Target, an ANTAR domain-containing protein from Rhodobacterales: MAKEEELIRLERELVDTRNAAVAMILGMAEGIVSSPAGREELASGFEAAAKDADQVTKRLATLVSLALRNGGRC

Starting nanobody: EVQLVESGGGLVQPGGSLRLSCAASGFTISDYAMAWFRQAPGKEREFVAESITPDDTLYGASVVGRFTMSRDDSKNTVYLQMNSLRAEDTAVYYCAALMPRGRFSLVDYWGQGTLVTVSS

Co-folded model of the target and the binder:
């Protein structure tokens, strides 16, 4: 049905939108911190701030934290 | 260099099972969100599964309950166990890693894909 293809498109757009939001947060963070220690502190801060949040917010915080810890290696 | 190599695709009957593998090199999979996508001819790319951490896996609505994604960090490899396969699951399956591509840019880096055909 046309709804199946619409669902596929919407799921793809949701993933793309989530990834873009994380990328925007990372770009802002790189303007603030430049060291591995600073990135680790900020990553831990996101995880701590989100610990009591809903699952969607926790996933966002986890993605940001993961990228902060690894983006500085690049 | 970063490389993702999918394998395990093939021809399978409806109701059957396949296990796909994705061997990663040039990076450590535990440092990234890893995902599976698929694309059938003439259709848009479809999200299948994403493992953000080993304990947090998200599935597309069309595969939830039938597919299981897993990781083996010691082999730097991700897997997709596909059960109860249907004709609609026929597609090229891609492994992906979510990677920074510059400031303000975070995109999936894709493998070459492995073909899964579900047919009588």
């Amino acid at each position: 049905m046309a709804k199946e293809e619409e669902l596929i498109r919407l799921e793809r757009e949701l993933v793309d939108t989530r990834n873009a939001a994380v990328a925007m947060i990372l770009g802002m963070a790189e303007g603030i911190v430049s060291s591995p220690a600073g990135r680790e502190e900020l990553a831990s801060g996101f995880e701590a701030a989100a610990k009591d949040a809903d699952q969607v917010t926790k996933r966002l915080a986890t993605l940001v934290s993961l990228a902060l810890r690894n983006g500085g290696r690049c | 260099e970063v490389q993702l190599v999918e394998s395990g695709g093939g021809l399978v009957q409806p109701g059957g099972s396949l296990r796909l593998s994705c061997a990663a090199s040039g990076f450590t999979i535990s440092d990234y969100a890893m995902a599976w996508f698929r694309q059938a001819p003439g259709k848009e790319r479809e999200f299948v599964a994403e493992s953000i951490t080993p304990d947090d896996t998200l599935y597309g609505a069309s595969v939830v309950g039938r597919f299981t994604m897993s990781r083996d960090d010691s082999k730097n490899t991700v897997y997709l166990q596909m059960n109860s396969l249907r004709a609609e699951d026929t597609a090229v399956y891609y492994c992906a890693a979510l990677m920074p591509r510059g400031r303000f840019s975070l995109v999936d880096y894709w493998g070459q894909g492995t073909l899964v055909t579900v047919s009588s």

The site was largely helical, with nonpolar target residues such as Val22, Ala23, Met24, Leu26 and Leu63 lying among charged ones such as Arg12, Arg18, Glu30 and Arg59. The binder met it with all three CDR loops and part of its framework. Numbering runs sequentially along each chain and follows no antibody scheme. All structures and binding outcomes here were computed, not measured. Each mutant was built on and compared with the reference, the best design so far, and every swap was in the binder.

The first mutant was Y32R/E50Q/L98Y. Tyr32 in CDR1 grazed target Leu66, Asn70 and Cys74, Glu50 in CDR2 formed a salt bridge with target Arg18, and Leu98 in CDR3 lay against target Asn19. Predicted binding went down sharply, and no reliable binding mode emerged. Neutralizing Glu50 or crowding position 98 could each have contributed.

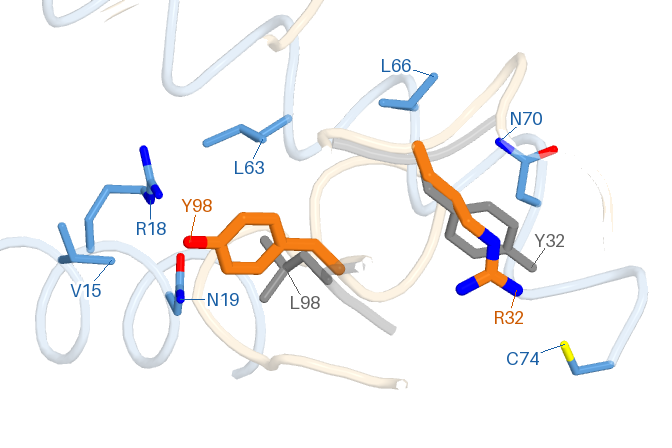
L98Y and Y32R overlaid on the reference pose near target Asn19, Leu66 and Asn70, with old side chains gray, new ones orange and target residues blue. Each close-up shows one of several predicted models, with close polar atoms joined by dashes; some don't hold up in repeat predictions, and the text doesn't count them.

In D56E/L106A/D108L, CDR2's Asp56 had paired with target Arg59, while in CDR3 Leu106 had covered target Val22, Ala23 and Leu26 and Asp108 had brushed Asn19. After these swaps, the binder was predicted to hold on far more loosely than the reference, with no dependable pose. Alanine probably left much of that nonpolar patch uncovered, though the other swaps may have mattered.

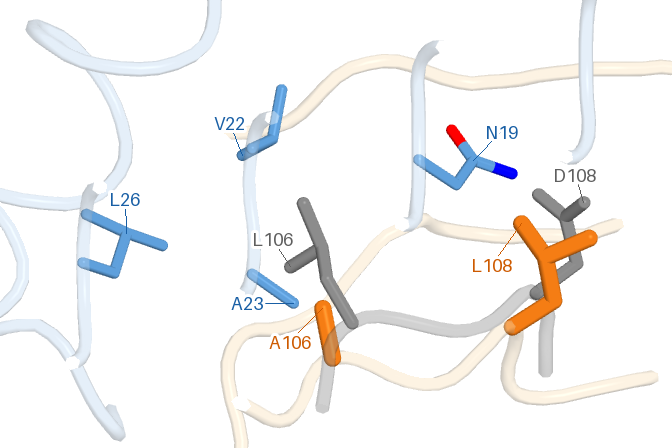
L106A and D108L beside target Asn19, Val22, Ala23 and Leu26.

F104D/L106S replaced Leu106 along with Phe104, a CDR3 residue resting on target Met24 and Gly27. Modelled binding dropped steeply, and the complex could not be placed with confidence. Small polar side chains were presumably poor partners for this greasy helix face.

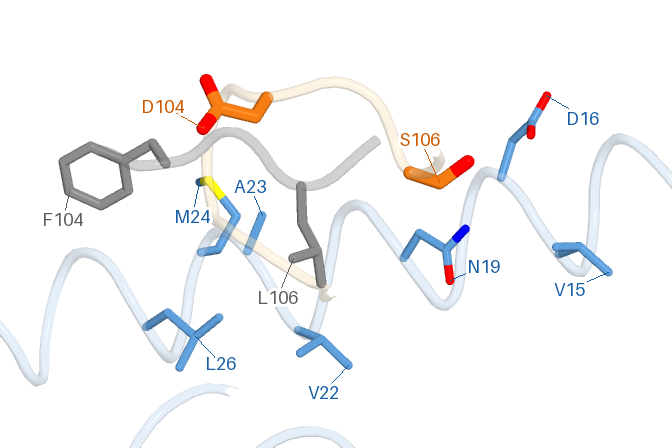
L106S and F104D overlaid on the reference pose near target Val22, Ala23, Met24 and Leu26.

Y32W/F104P/L106P changed the same two packing residues and the lightly engaged Tyr32. Predicted binding went far down, again without a trustworthy pose. Prolines lack the reach of the original side chains and may also have distorted CDR3.

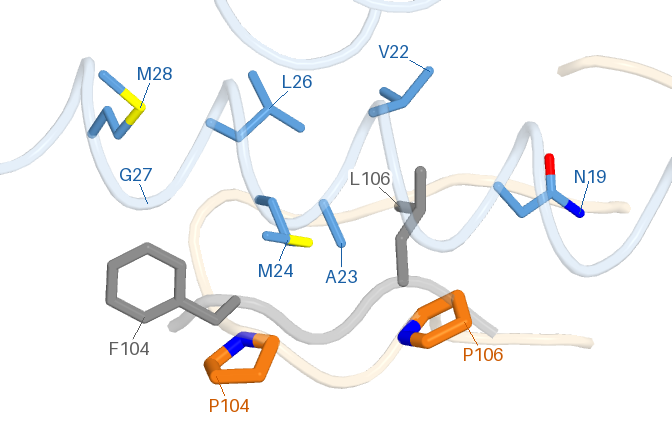
L106P and F104P beside target Val22, Ala23, Met24 and Gly27.

L106R/D108E altered the leucine over target Val22, Ala23 and Leu26 and the aspartate near target Asn19. The computed hold was much looser than the reference's, and the pose was unresolved. Since aspartate to glutamate is a mild change, a charge on the nonpolar patch seemed the likelier cause.

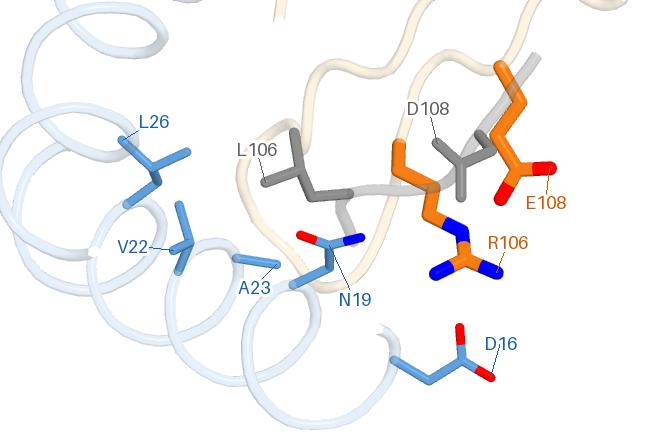
L106R and D108E beside target Asn19, Val22, Ala23 and Leu26.

Y32F/I52W/F104Q involved Tyr32, Phe104 on target Met24, and CDR2's Ile52, which sat against target Arg59, Thr62 and Leu63. Expected binding dropped heavily, with no credible placement. Tryptophan may have been too large for its niche, and glutamine too polar for Met24.

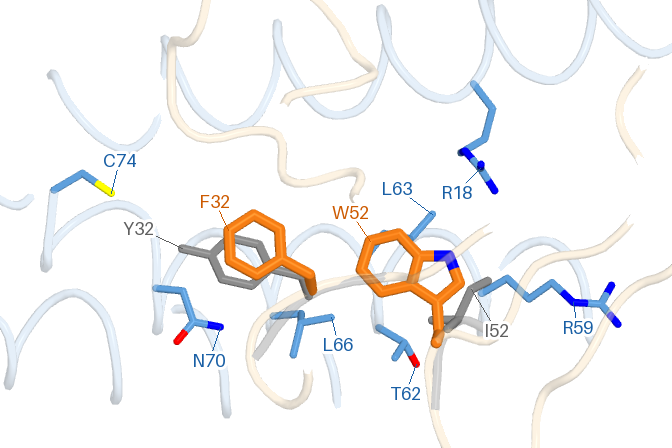
I52W and Y32F overlaid on the reference pose near target Arg59, Thr62, Leu63 and Leu66.

In L58M/P100R, CDR2's Leu58 had leaned on target Arg59, and CDR3's Pro100 had only skimmed target Gly71. Predicted binding went up, and this mutant became the reference. Met58 kept the Arg59 contact. Arg100 formed a salt bridge with target Glu30, hydrogen-bonded to the Leu26 backbone and packed against Leu26 and Gly72. Binder Met99 also reached target Cys74, while binder Asp31 lost its salt bridge to target Arg73. Arginine's reach and charge plausibly explained the gain, although it was not tried alone.

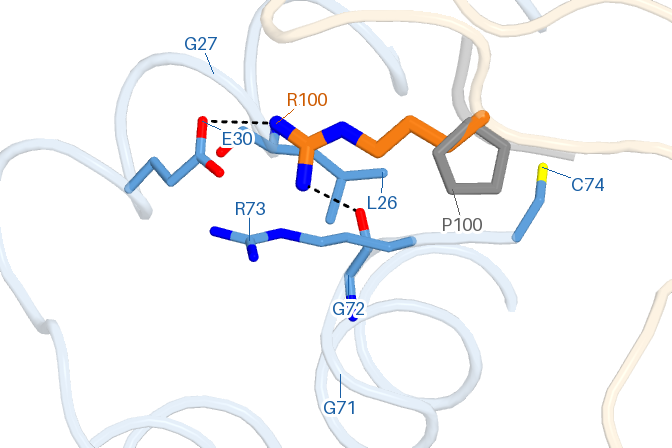
P100R beside target Leu26, Glu30, Gly71 and Gly72.

Y32A/L106A trimmed Tyr32, at the fringe of target Leu66, Asn70, Arg73 and Cys74, and Leu106, now on target Val22 and Ala23. The binder was predicted to hold on far more loosely, and no convincing pose remained. Leu106 had the firmer contacts, making it the stronger suspect.

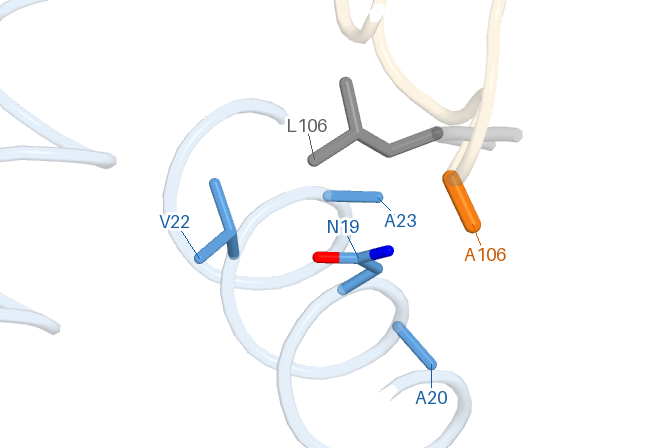
L106A beside target Asn19, Val22 and Ala23.

I52R/T53N/F104S changed Ile52 on target Arg59, Thr62 and Leu63, its neighbor Thr53, barely in reach of Thr62, and Phe104 on target Met24 and Gly27. Modelled binding dropped steeply, leaving the pose uncertain. Arg52 might have been repelled by target Arg59, and serine could hardly supply the ring's packing surface.

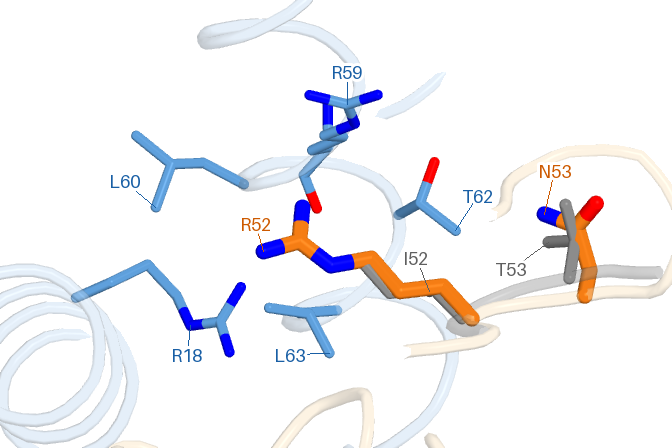
I52R and T53N overlaid on the reference pose near target Arg59, Thr62 and Leu63.

In P54D/D55S/D108W, CDR2's Pro54 and Asp55 had made no lasting target contact, and Asp108 had just touched target Asn19. Predicted binding went up, and all three swaps were carried forward. Asp54 and Ser55 stayed clear of the target, but Trp108 settled on target Val15. Framework Phe37 and the backbone of Arg45 engaged target Arg12 as binder Glu44 let go of it, and binder Leu98 replaced Met99 on target Cys74. A broad ring over an exposed valine was a plausible, though unisolated, source of the gain.

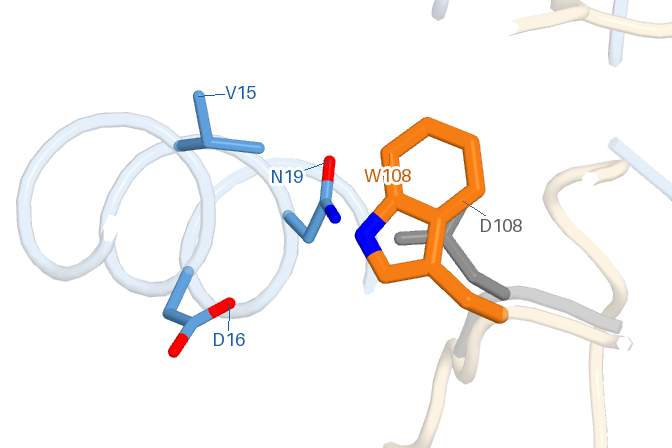
D108W beside target Val15, Asp16 and Asn19.

R100L/W108H replaced Arg100, which engaged target Leu26, Glu30 and Gly72, and Trp108 on target Val15. The predicted hold was looser than the reference's. Leu100 still packed against Leu26 and Gly72 but made no salt bridge or hydrogen bond, and His108 only grazed Val15 and Asn19. The binder also lost contacts with target Arg12 and Cys74. Both the charge and the larger ring had probably been useful.

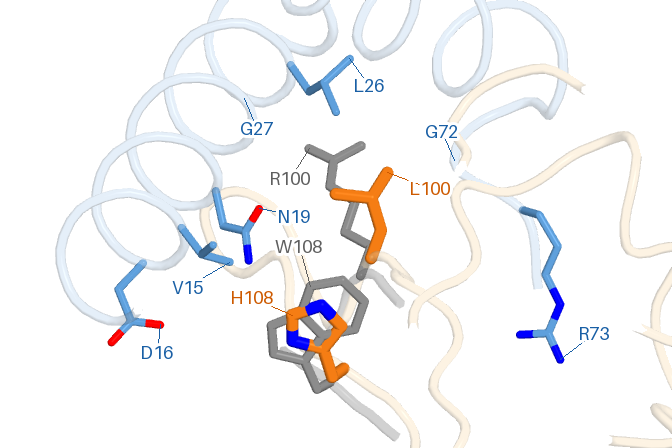
R100L and W108H beside target Val15, Asn19, Leu26 and Gly72.

E50M/S105G changed Glu50, the partner of target Arg18, and CDR3's Ser105, in faint contact with target Ala23. Computed binding dropped sharply, with no reliable pose. As with E50Q, removing the acid may have left Arg18 unpaired at the interface, though glycine could also have loosened the loop.

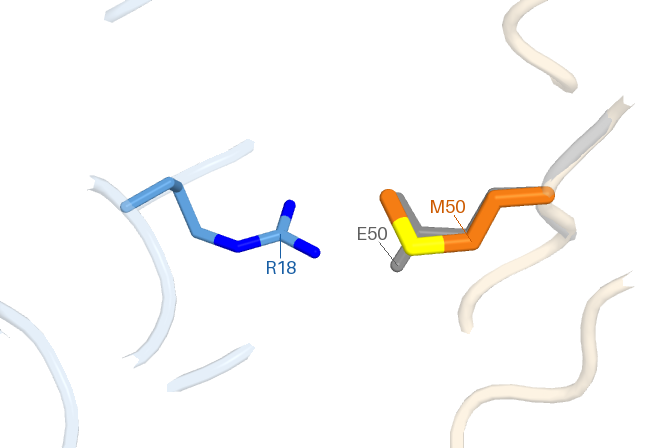
E50M overlaid on the reference pose near target Arg18.

In S30T/R103E, CDR1's Ser30 had brushed target Leu66, and CDR3's Arg103 had lain on target Gly27, hydrogen-bonding to its backbone. Predicted binding went down. Thr30 behaved like the serine, whereas Glu103 lost the Gly27 bonds and sat near target Glu30, suggesting charge repulsion. Binder Arg100 also lost its hydrogen bond to target Gly72.

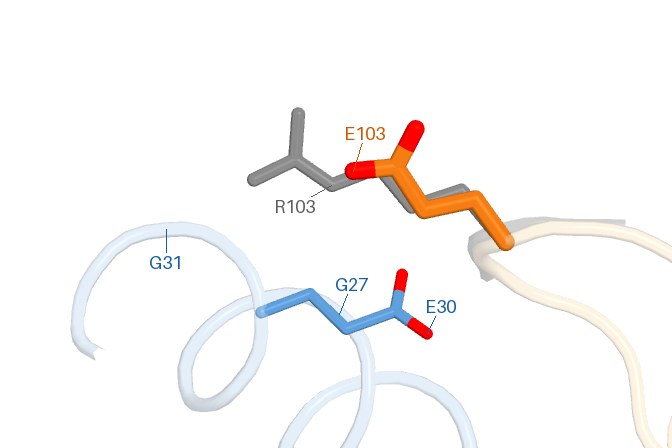
R103E beside target Gly27, Glu30 and Gly31.

D31R/Y32A altered two CDR1 residues: Asp31, which touched target Asn70 and bonded to it through the backbone, and Tyr32, now on target Cys74. The binder was expected to hold on about as tightly as the reference, which was retained. Arg31 still lay against Asn70, without the hydrogen bond, and Ala32 skimmed Leu66 and Cys74. This edge seemed tolerant, which pointed further to L106A as the problem in Y32A/L106A.

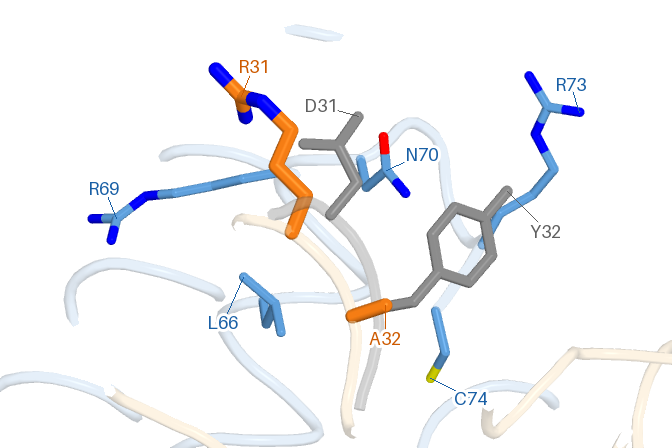
D31R and Y32A beside target Leu66, Asn70, Arg73 and Cys74.

T53G/V107A shortened Thr53, which grazed target Thr62, and CDR3's Val107, which had no steady target contact. Modelled binding rose, and the mutant became the reference. Gly53 barely met target Thr62 and Leu66, and Ala107 made no lasting contact. Nearby, however, binder Asp54 formed a salt bridge with target Lys58, and binder Asp56 traded its Arg59 salt bridge for packing and a backbone hydrogen bond with target Gln55. Glycine may have let CDR2 settle differently, although a role for V107A could not be excluded.

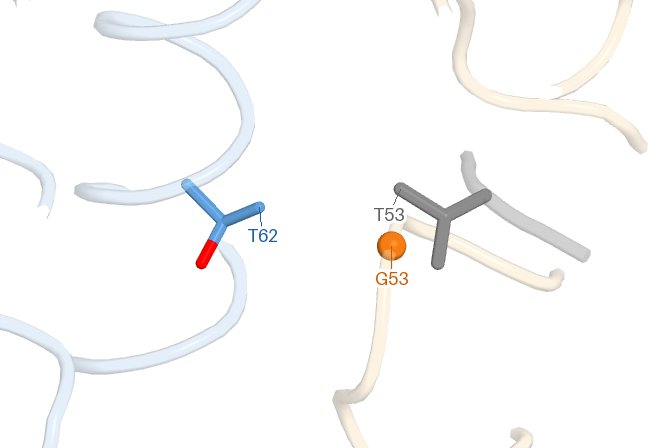
T53G beside target Thr62.

In D31I/F104H, Asp31 had bonded through its backbone to target Asn70, and Phe104 had covered target Met24 and Gly27. Predicted binding went down. Ile31 packed against Asn70, while His104 kept Gly27 but lost Met24, and binder Arg103 lost a backbone bond to Gly27 and its packing on Glu30. Given the earlier tolerance at position 31, the smaller, more polar ring was the likelier cause.

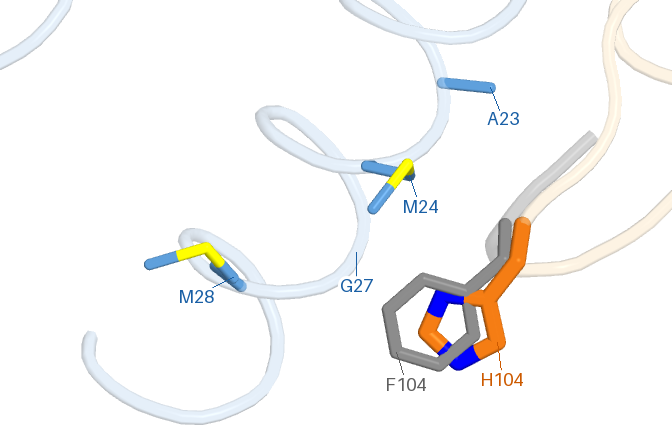
F104H beside target Ala23, Met24, Gly27 and Met28.

Y32R/I52M/R103P replaced Tyr32, now against target Asn70, Ile52 on target Arg59, Thr62 and Leu63, and Arg103 on target Gly27 and Glu30. The computed hold was looser than the reference's. Met52 preserved all the isoleucine's contacts, but Arg32 touched the target only lightly, and Pro103 lost the Gly27 hydrogen bonds. The salt bridge from binder Asp54 to target Lys58 also disappeared. Proline, with neither a backbone NH nor a donor side chain, probably contributed to the decline.

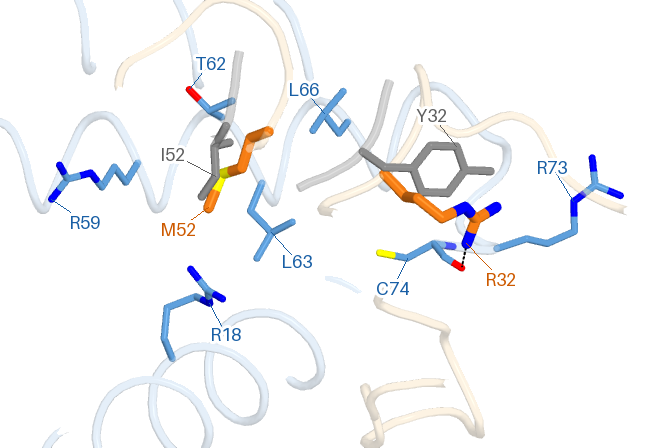
I52M and Y32R beside target Arg59, Thr62, Leu63 and Leu66.

Y32A/S55G/L106A removed the side chains that packed against target Asn70, Lys58 and the Asn19, Val22 and Ala23 patch, respectively. Predicted binding dropped steeply. Ala32 and Ala106 made only glancing contacts, Gly55 made no steady ones, and CDR2 lost interactions with target Gln55, Lys58 and Arg59. Uncovering the patch fitted the earlier Leu106 results, and a slacker CDR2 may have added to the loss.

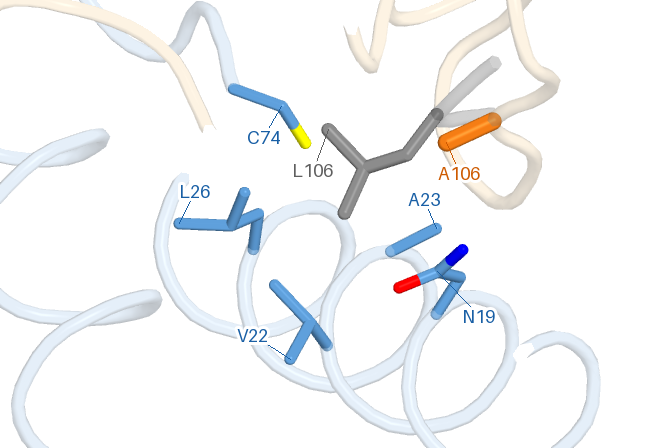
L106A beside target Asn19, Val22, Ala23 and Leu26.

The best design carried T53G/P54D/D55S/L58M/P100R/V107A/D108W. It had a confidently modelled interface and was predicted to bind far better than the starting nanobody.

Final sequence: EVQLVESGGGLVQPGGSLRLSCAASGFTISDYAMAWFRQAPGKEREFVAESIGDSDTMYGASVVGRFTMSRDDSKNTVYLQMNSLRAEDTAVYYCAALMRRGRFSLAWYWGQGTLVTVSS

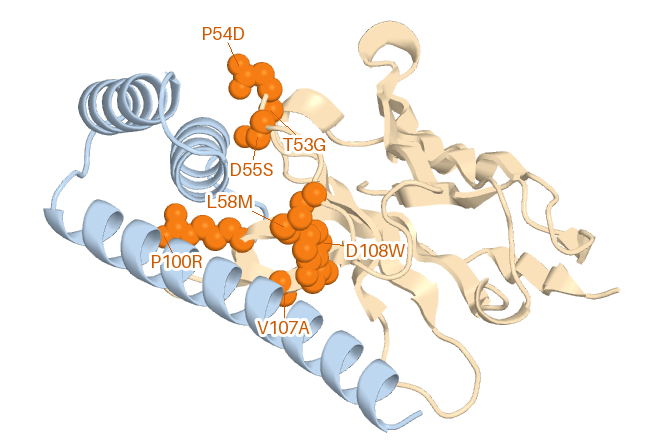
The whole final complex, with the target pale blue, the binder pale orange and side chains that differ from the start as orange spheres.

Overall, the predictions favored a CDR3 that laid substantial hydrophobic side chains along the target helix: Phe104 on Met24 and Gly27, Leu106 on Val22 and Ala23, and Trp108 on Val15. They also favored binder Arg100 and Arg103 near target Glu30, where both could hydrogen-bond to exposed backbone. In CDR2 they favored acids facing the target's bases, Glu50 at Arg18 and Asp54 at Lys58, with a medium-sized aliphatic residue at 52 against Thr62 and Leu63 and possibly glycine at 53. Binder positions 31 and 32 appeared more forgiving. The predictions argued against small, polar, charged or proline replacements at 104 and 106, against losing the acid at 50, and against an acid or proline at 103. Because every mutant combined swaps, these preferences remained inferences, best supported at 104 and 106.